The surface that this antibody Fv covers on DCC59_15095, a UPF0102 protein from Chloroflexota, is a helical stretch flanked by loops and strands, with both charged and hydrophobic side chains. All structures and binding effects described here are computed, and none has been measured.

The target sequence is: MMKHNQRIGAWGEETAAAWLAERGFEIAARNVRTPYGEIDIVAKANGVFYFVEVKTLTAPKTFLPEHQITARKREHMLNAAAHYAAEHEVDRWQVDAISVEGKPGGTPVILRFENIQ

The starting design is: VH: QVQLQQSGSEMARPGASVKLPCKASGDAFTNHPMHWVKQRHGHGPEWIGNIFPANGNTNYAEKFKNKVTLTVDRSSRTVYMHLSRLTSEDSAVYYCTRVDGGKGFAYWGQGTSLTVSS VL: DILMTQTPLSLPVSLGDQASISCRSSQNLQDSDGENELEWYLQRPGQSPKLLIYKASERASGVPDRFSGSGSGTDFTLKISRVEAEDLGIYYCFQAFELPMTFGGGTKLEIK

Structure prediction before any mutation:
Amino acid sequence: MMKHNQRIGAWGEETAAAWLAERGFEIAARNVRTPYGEIDIVAKANGVFYFVEVKTLTAPKTFLPEHQITARKREHMLNAAAHYAAEHEVDRWQVDAISVEGKPGGTPVILRFENIQ
Amino acid sequence: QVQLQQSGSEMARPGASVKLPCKASGDAFTNHPMHWVKQRHGHGPEWIGNIFPANGNTNYAEKFKNKVTLTVDRSSRTVYMHLSRLTSEDSAVYYCTRVDGGKGFAYWGQGTSLTVSS
Amino acid sequence: DILMTQTPLSLPVSLGDQASISCRSSQNLQDSDGENELEWYLQRPGQSPKLLIYKASERASGVPDRFSGSGSGTDFTLKISRVEAEDLGIYYCFQAFELPMTFGGGTKLEIK
């Protein structure tokens, strides 16, 4: 039995993956480990790979979600993405974030933040 | 082993421009943003900005946006810091540095000492 | 910009003493995962800075266990349990929470 935080995180990632699939993305991989950290979702559309960090928020926030990702974290996400791209000979790629706000069983609020640099 | 090679000293006149190299060896060059740090004699370090070799994207501290341009040459594994319209305030040691996988700045060049004088 | 304030500015010690250096940030450095984007560097005379601590409390590779970092949010401490001659120099705290990344003003650890 998963702990509560692990259940919420798993729900958030599943919700984000489904949301991307509904919008024409192919989910190529999930929870990919690299020497620089884990990539939550690897998605693909129109010859471009999207390395996605999922943030799950169970309480409403009025702050801009992109302010929750530190400069050091963005660098680690770029390192991990570049590592995967080199290993898999990926030519075109970017790093995105998706916030999933809500609870399992409810209607989540989903925001995508493209091309985090 | 990762190493960052910089020139030891550079001299320039006021009003000129200079191009400071940082050459990386050891591991995958394109996977790691290269950061630059300025340190004037007797002062603490200041973060200047960075460049990500994989896509050429840059970030600059506001005070350096009109002074510094970062570029990359992937084939030579070299990042360049271009300084323009030099003044005596630009005399300093300039370090390049990068992160060690999920950690802080573990790799540093030896620094380039820039002297701007008539 | 996040202001990083270190105290003391100078810390005279005898070899074997314990040393304690404080760093305060003008903003919370804790991320959504509970990790603090705070690093400590030592710069010996004529040398490049050397990473000692990252994420407020994690020792970098090859750093002796006499160095320890603690604190969270806006208040951080670096401790050296038994000062050795190689520990002398200037210590800087550094935030990597937001751009521009910023250093503290430094603390000079020197022999009495």

Numbering is sequential along each chain. H: and L: mark the antibody's heavy and light chains, and unprefixed residues belong to the target.

In the starting model, Arg72 forms a salt bridge with L:Glu39 and a backbone hydrogen bond with L:Ala96, and lies against H:Val99 and H:Phe105. Further along the helix, Glu75 hydrogen-bonds to H:His35, while H:Phe52 covers Leu78 and Trp93. CDR-H1 reaches Tyr36 and Ala82, and the light-chain loops meet Lys55, Thr70 and Ala71.

The first variant combines H:H32T, H:N57T and H:F105E and is expected to be a weaker binder than the starting design. The threonines preserve the contact with Tyr36 and the hydrogen bond to Gln117, but H:Glu105 does not engage Arg72 as the phenylalanine did, despite its complementary charge. H:Phe52 also leaves Trp93, and H:Val99 leaves Glu75. Looser packing may be responsible, though no single mutation can be blamed.

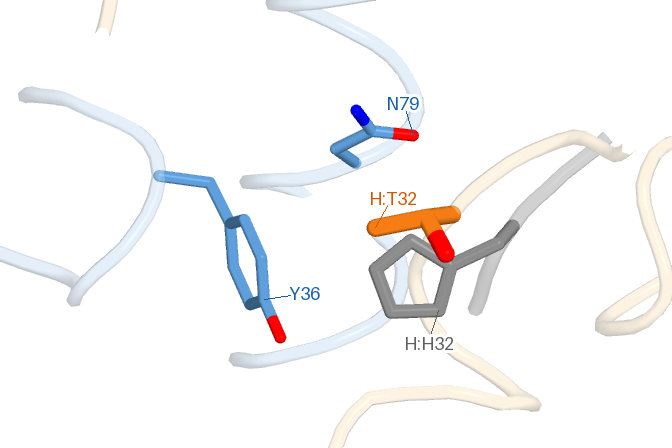
H:H32T beside Tyr36 and Asn79, with the old side chain gray, the new one orange and target residues blue. The close-ups each come from a single predicted structure, whose polar contacts are dashed; the text goes by what most predictions agree on, which may be fewer bonds.

H:V99I leaves predicted affinity essentially unchanged. Isoleucine rests against Arg72 and Glu75 just as valine does, so the extra carbon seems to fit without finding a new partner.

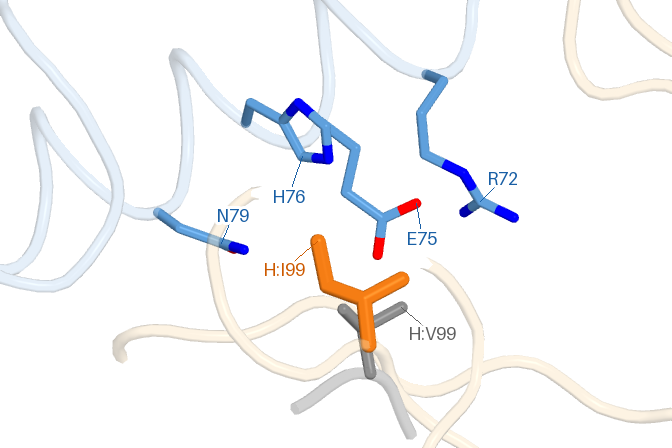
H:V99I with Arg72, Glu75, His76 and Asn79.

Together, H:V99S, H:G102P and L:E37D are computed to be neutral. Serine trades nonpolar contact with Arg72 and Glu75 for a hydrogen bond to Glu75, and proline settles against His76, which glycine only grazed. The shorter L:Asp37 keeps the hydrogen bond to Thr70 but no longer reaches Arg72. Elsewhere, CDR-L3 gains hydrogen bonds to Ala71 and His67, while H:Phe105 loses Arg72 and L:Ser32 loses Lys55. These changes may roughly cancel.

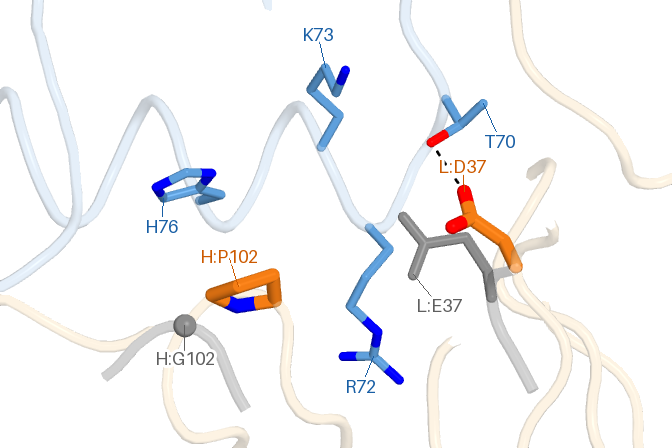
L:E37D and H:G102P near Thr70, Arg72, Lys73 and His76.

The combination of H:N57Q, H:F105W and L:E39I gives a large predicted loss. The antibody can no longer be placed reliably, so its new contacts are unknown. Isoleucine cannot form the salt bridge to Arg72, tryptophan adds bulk beside that arginine, and glutamine lengthens the side chain that bonded to Gln117. Any of these could contribute.

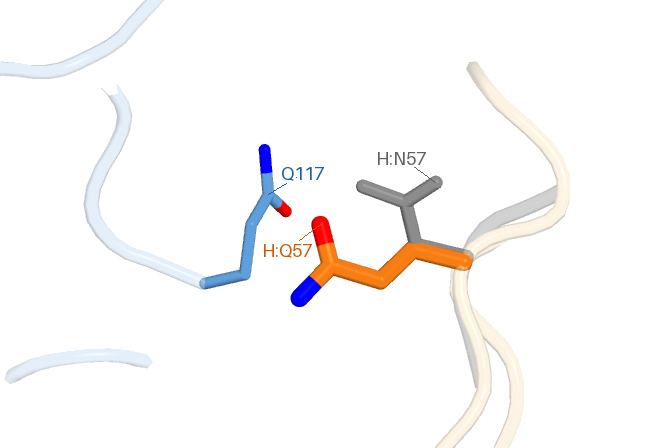
H:N57Q beside Gln117, with the variant laid onto the earlier design's pose.

H:K103G is not expected to alter affinity appreciably. The lysine only brushes Arg72 and His76, and glycine remains marginally in touch with His76, suggesting that this side chain contributes little.

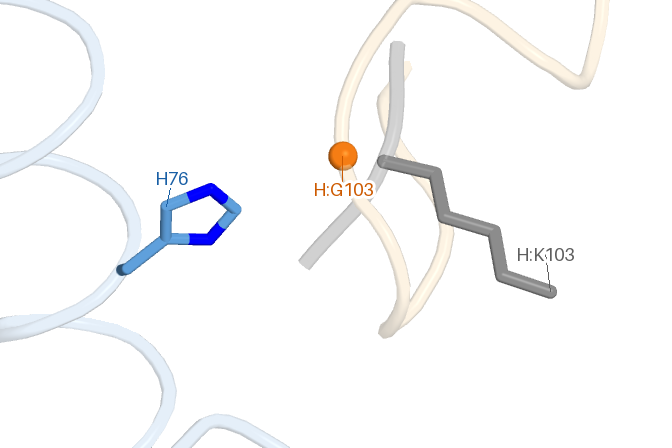
H:K103G next to His76.

Introducing L:E39W, L:F94E and L:A96E is predicted to destabilize the complex severely. The binding mode again becomes uncertain. All three original residues lie by Arg72: L:Glu39 pairs with its charge, L:Ala96 fits against it and L:Phe94 skims it. The new glutamates do not make up for the changes, which suggests that the arginine needs a precisely shaped site as well as nearby negative charge.

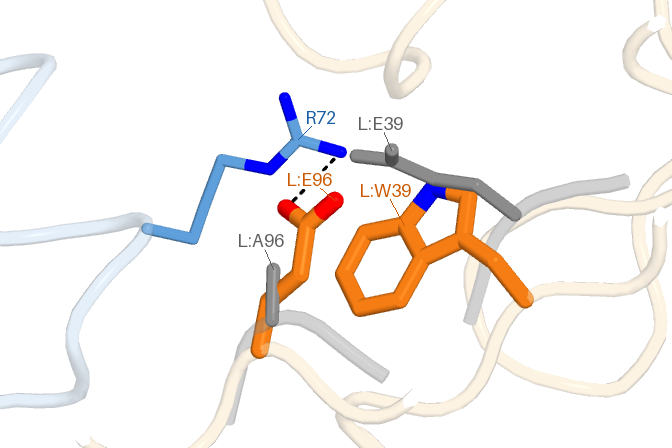
L:A96E and L:E39W around Arg72.

A variant carrying H:G101A, L:E39Y and L:F97I is expected to be a much weaker binder. It too lacks a dependable model of the complex. Beforehand, H:Gly101 lies at the fringe of Tyr36, while L:Phe97 rests on Thr70 and makes a backbone hydrogen bond with Ala71. Isoleucine, tryptophan and tyrosine at L:39 have now each accompanied a large predicted loss. The missing salt bridge is a plausible common cause, although it is never removed alone.

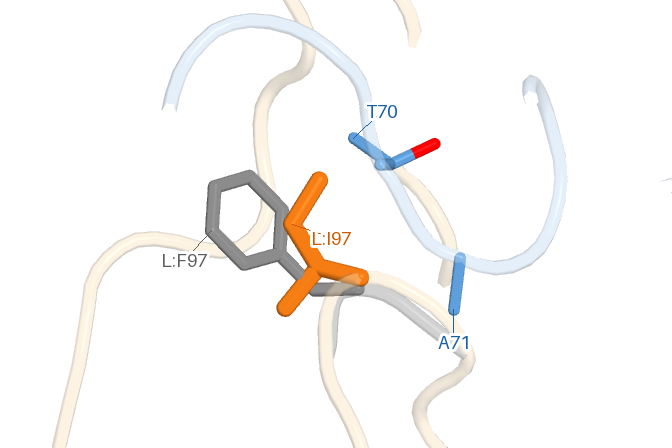
L:F97I beside Thr70 and Ala71, with the variant laid onto the earlier design's pose.

H:F105T produces neither a predicted gain nor a loss. Threonine gives up the contact with Arg72, and those of H:Asn31 with Ala82, H:Phe52 with Trp93 and H:Val99 with Glu75 also lapse. The aromatic ring thus appears dispensable. The first variant shed much the same packing, so that alone is unlikely to explain its predicted loss.

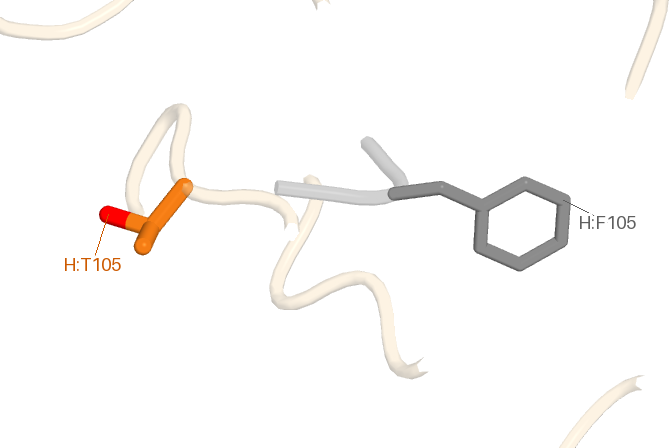
H:F105T, with the old binder laid onto the new pose and no target residue close enough to draw.

With H:T30W, computed affinity stays about level. Threonine lies at the edge of Ala82, and the much larger tryptophan finds no lasting partner. L:Asp33 comes near the like-charged Glu53, at no evident net cost.

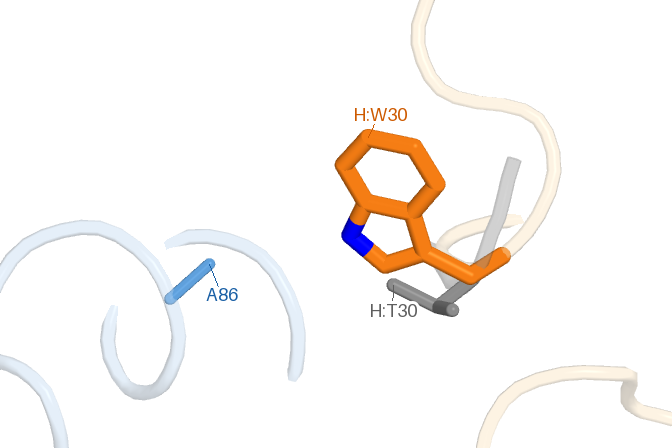
H:T30W near Ala86.

H:P33I is expected to enhance affinity. Proline contacts only Glu75, whereas isoleucine keeps that contact, extends to Leu78 and hydrogen-bonds to Asn79 through its backbone. A branched hydrophobic side chain suits the leucine, and replacing proline both frees a backbone NH and relaxes a constraint on the loop, which may let CDR-H1 sit closer to the helix. This variant becomes the best design so far and the parent of what follows.

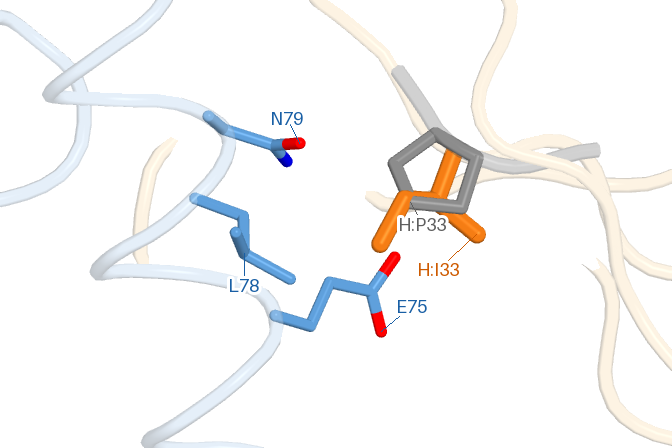
H:P33I with Glu75, Leu78 and Asn79.

On this background, L:F94Y makes no clear difference to predicted binding. Either ring makes only glancing contact with Arg72, and the added hydroxyl gains no hydrogen bond to the target.

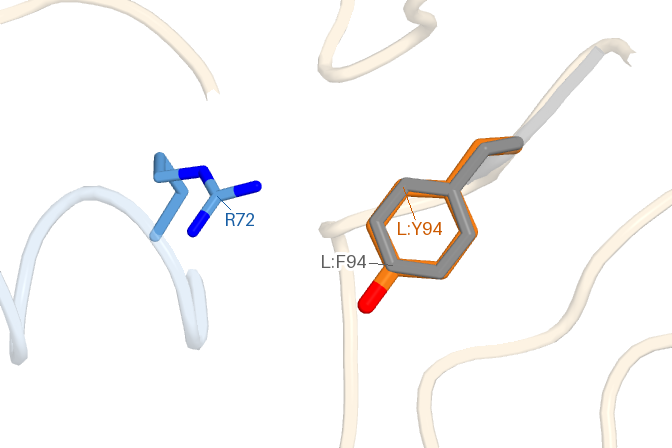
L:F94Y beside Arg72.

Combining H:N31D, L:F97I and L:M101A is computed to be unfavorable. H:Asp31 exchanges contact with Ala82 for Tyr36 and adds a hydrogen bond to its existing partner His83. L:Ile97 preserves the interactions with Thr70 and Ala71, helped by the fact that a backbone bond needs no particular side chain. However, L:Ala101 falls short of Ala71, which methionine had come to touch in the parent, and L:Glu37 releases Thr70. The cost may therefore arise in the light chain, though the mutations are not separated.

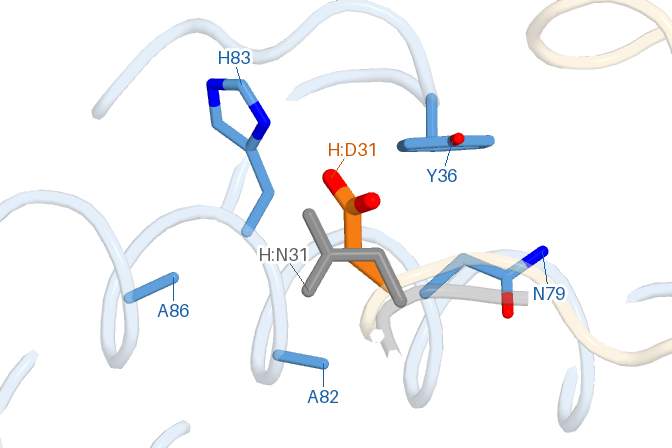
H:N31D among Tyr36, Asn79, Ala82, His83 and Ala86.

H:V99Y is expected to reduce affinity. Tyrosine meets Arg72, Glu75 and His76, as valine does in the best design so far, but the hydrogen bond from H:Ile33 to Asn79 disappears. Since isoleucine and serine were tolerated here in earlier variants, the ring may simply be too bulky, shifting the helix relative to CDR-H1.

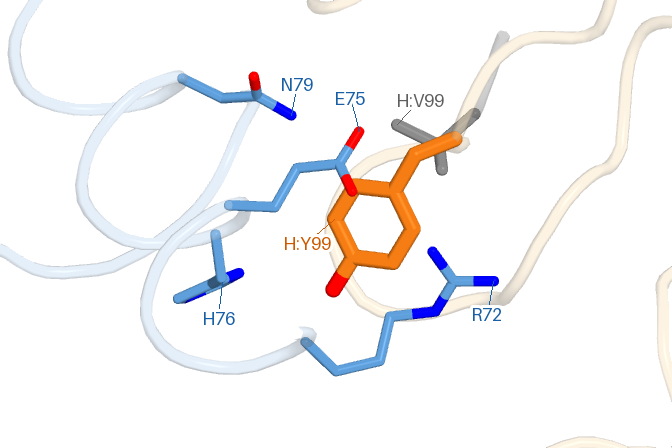
H:V99Y with Arg72, Glu75, His76 and Asn79.

The set H:N31E, H:H32N and H:G102M is predicted to stabilize the complex. Glutamate retains the asparagine's contacts with Ala82 and His83 and adds hydrogen bonds to His83 and Tyr36, spanning helix and loop while keeping the Ala82 contact that the shorter aspartate lost. H:Asn32 maintains the hydrogen bond and packing that histidine makes with Tyr36 in the parent. H:Met102 gives up the glycine's backbone bond to His76 and lies across Tyr36 and Gly37. Fuller enclosure of Tyr36 is a likely explanation, although the credit belongs to the set. All three mutations are carried forward.

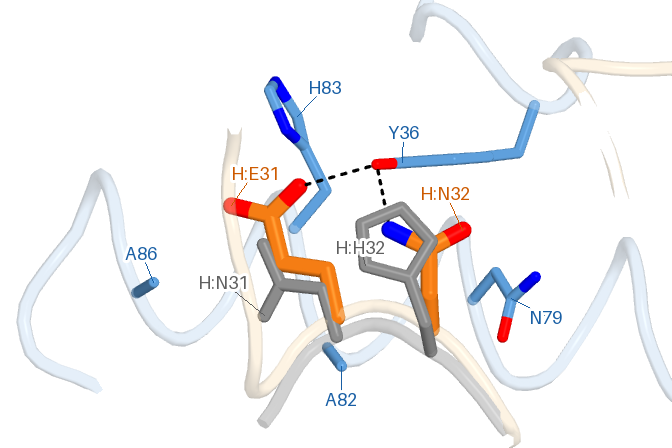
H:N31E and H:H32N with Tyr36, Asn79, Ala82, His83 and Ala86.

H:F52L is computed to bind about as well as the best design so far and is not retained. Phenylalanine covers Leu78, Ala82 and Trp93, while leucine only skirts Leu78, Asn79 and Trp93. The contacts do not explain why this reduced packing costs so little.

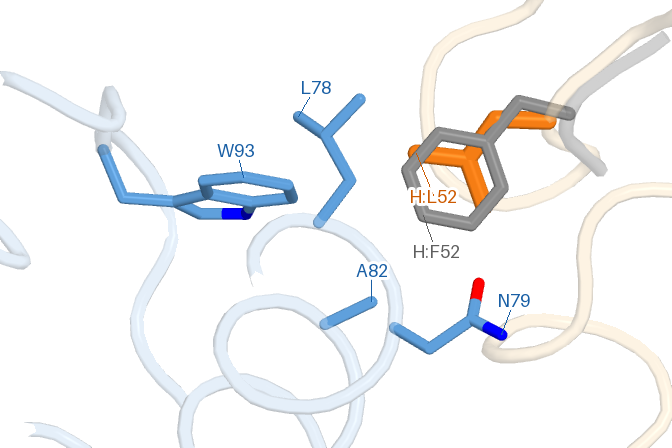
H:F52L near Leu78, Asn79, Ala82 and Trp93.

The best design overall carries H:N31E, H:H32N, H:P33I and H:G102M. It is expected to be a much stronger binder than the starting design, and its interface is modelled with confidence. H:Ile33 keeps its contact with Glu75 and its bond to Asn79, though no longer a steady contact with Leu78.

Its sequence is: VH: QVQLQQSGSEMARPGASVKLPCKASGDAFTENIMHWVKQRHGHGPEWIGNIFPANGNTNYAEKFKNKVTLTVDRSSRTVYMHLSRLTSEDSAVYYCTRVDGMKGFAYWGQGTSLTVSS VL: DILMTQTPLSLPVSLGDQASISCRSSQNLQDSDGENELEWYLQRPGQSPKLLIYKASERASGVPDRFSGSGSGTDFTLKISRVEAEDLGIYYCFQAFELPMTFGGGTKLEIK

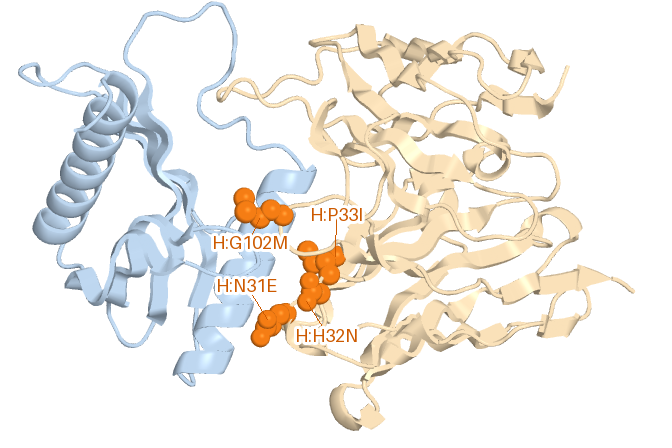
The final complex, with the target pale blue, the binder pale orange and side chains that differ from the start as orange spheres.

The predictions favor a binder that holds both the helix and the Tyr36 loop. Arg72 is best served by glutamate at L:39, with a small residue at L:96, and Glu75 has a steady hydrogen-bonding partner in H:His35. Isoleucine is preferred to proline at H:33, the only gain isolated to a single mutation. Around Tyr36 and His83, the favored combination is a long acidic side chain at H:31, a polar one at H:32 and a flexible hydrophobic one at H:102. Contact with Thr70 and Ala71 through L:Glu37 and L:Met101 appears worth preserving, while H:30, H:52, H:103, H:105 and L:94 each tolerate at least one substitution without predicted benefit. The changes to avoid are an aromatic ring at H:99 and combinations that replace L:Glu39 with an uncharged, hydrophobic residue.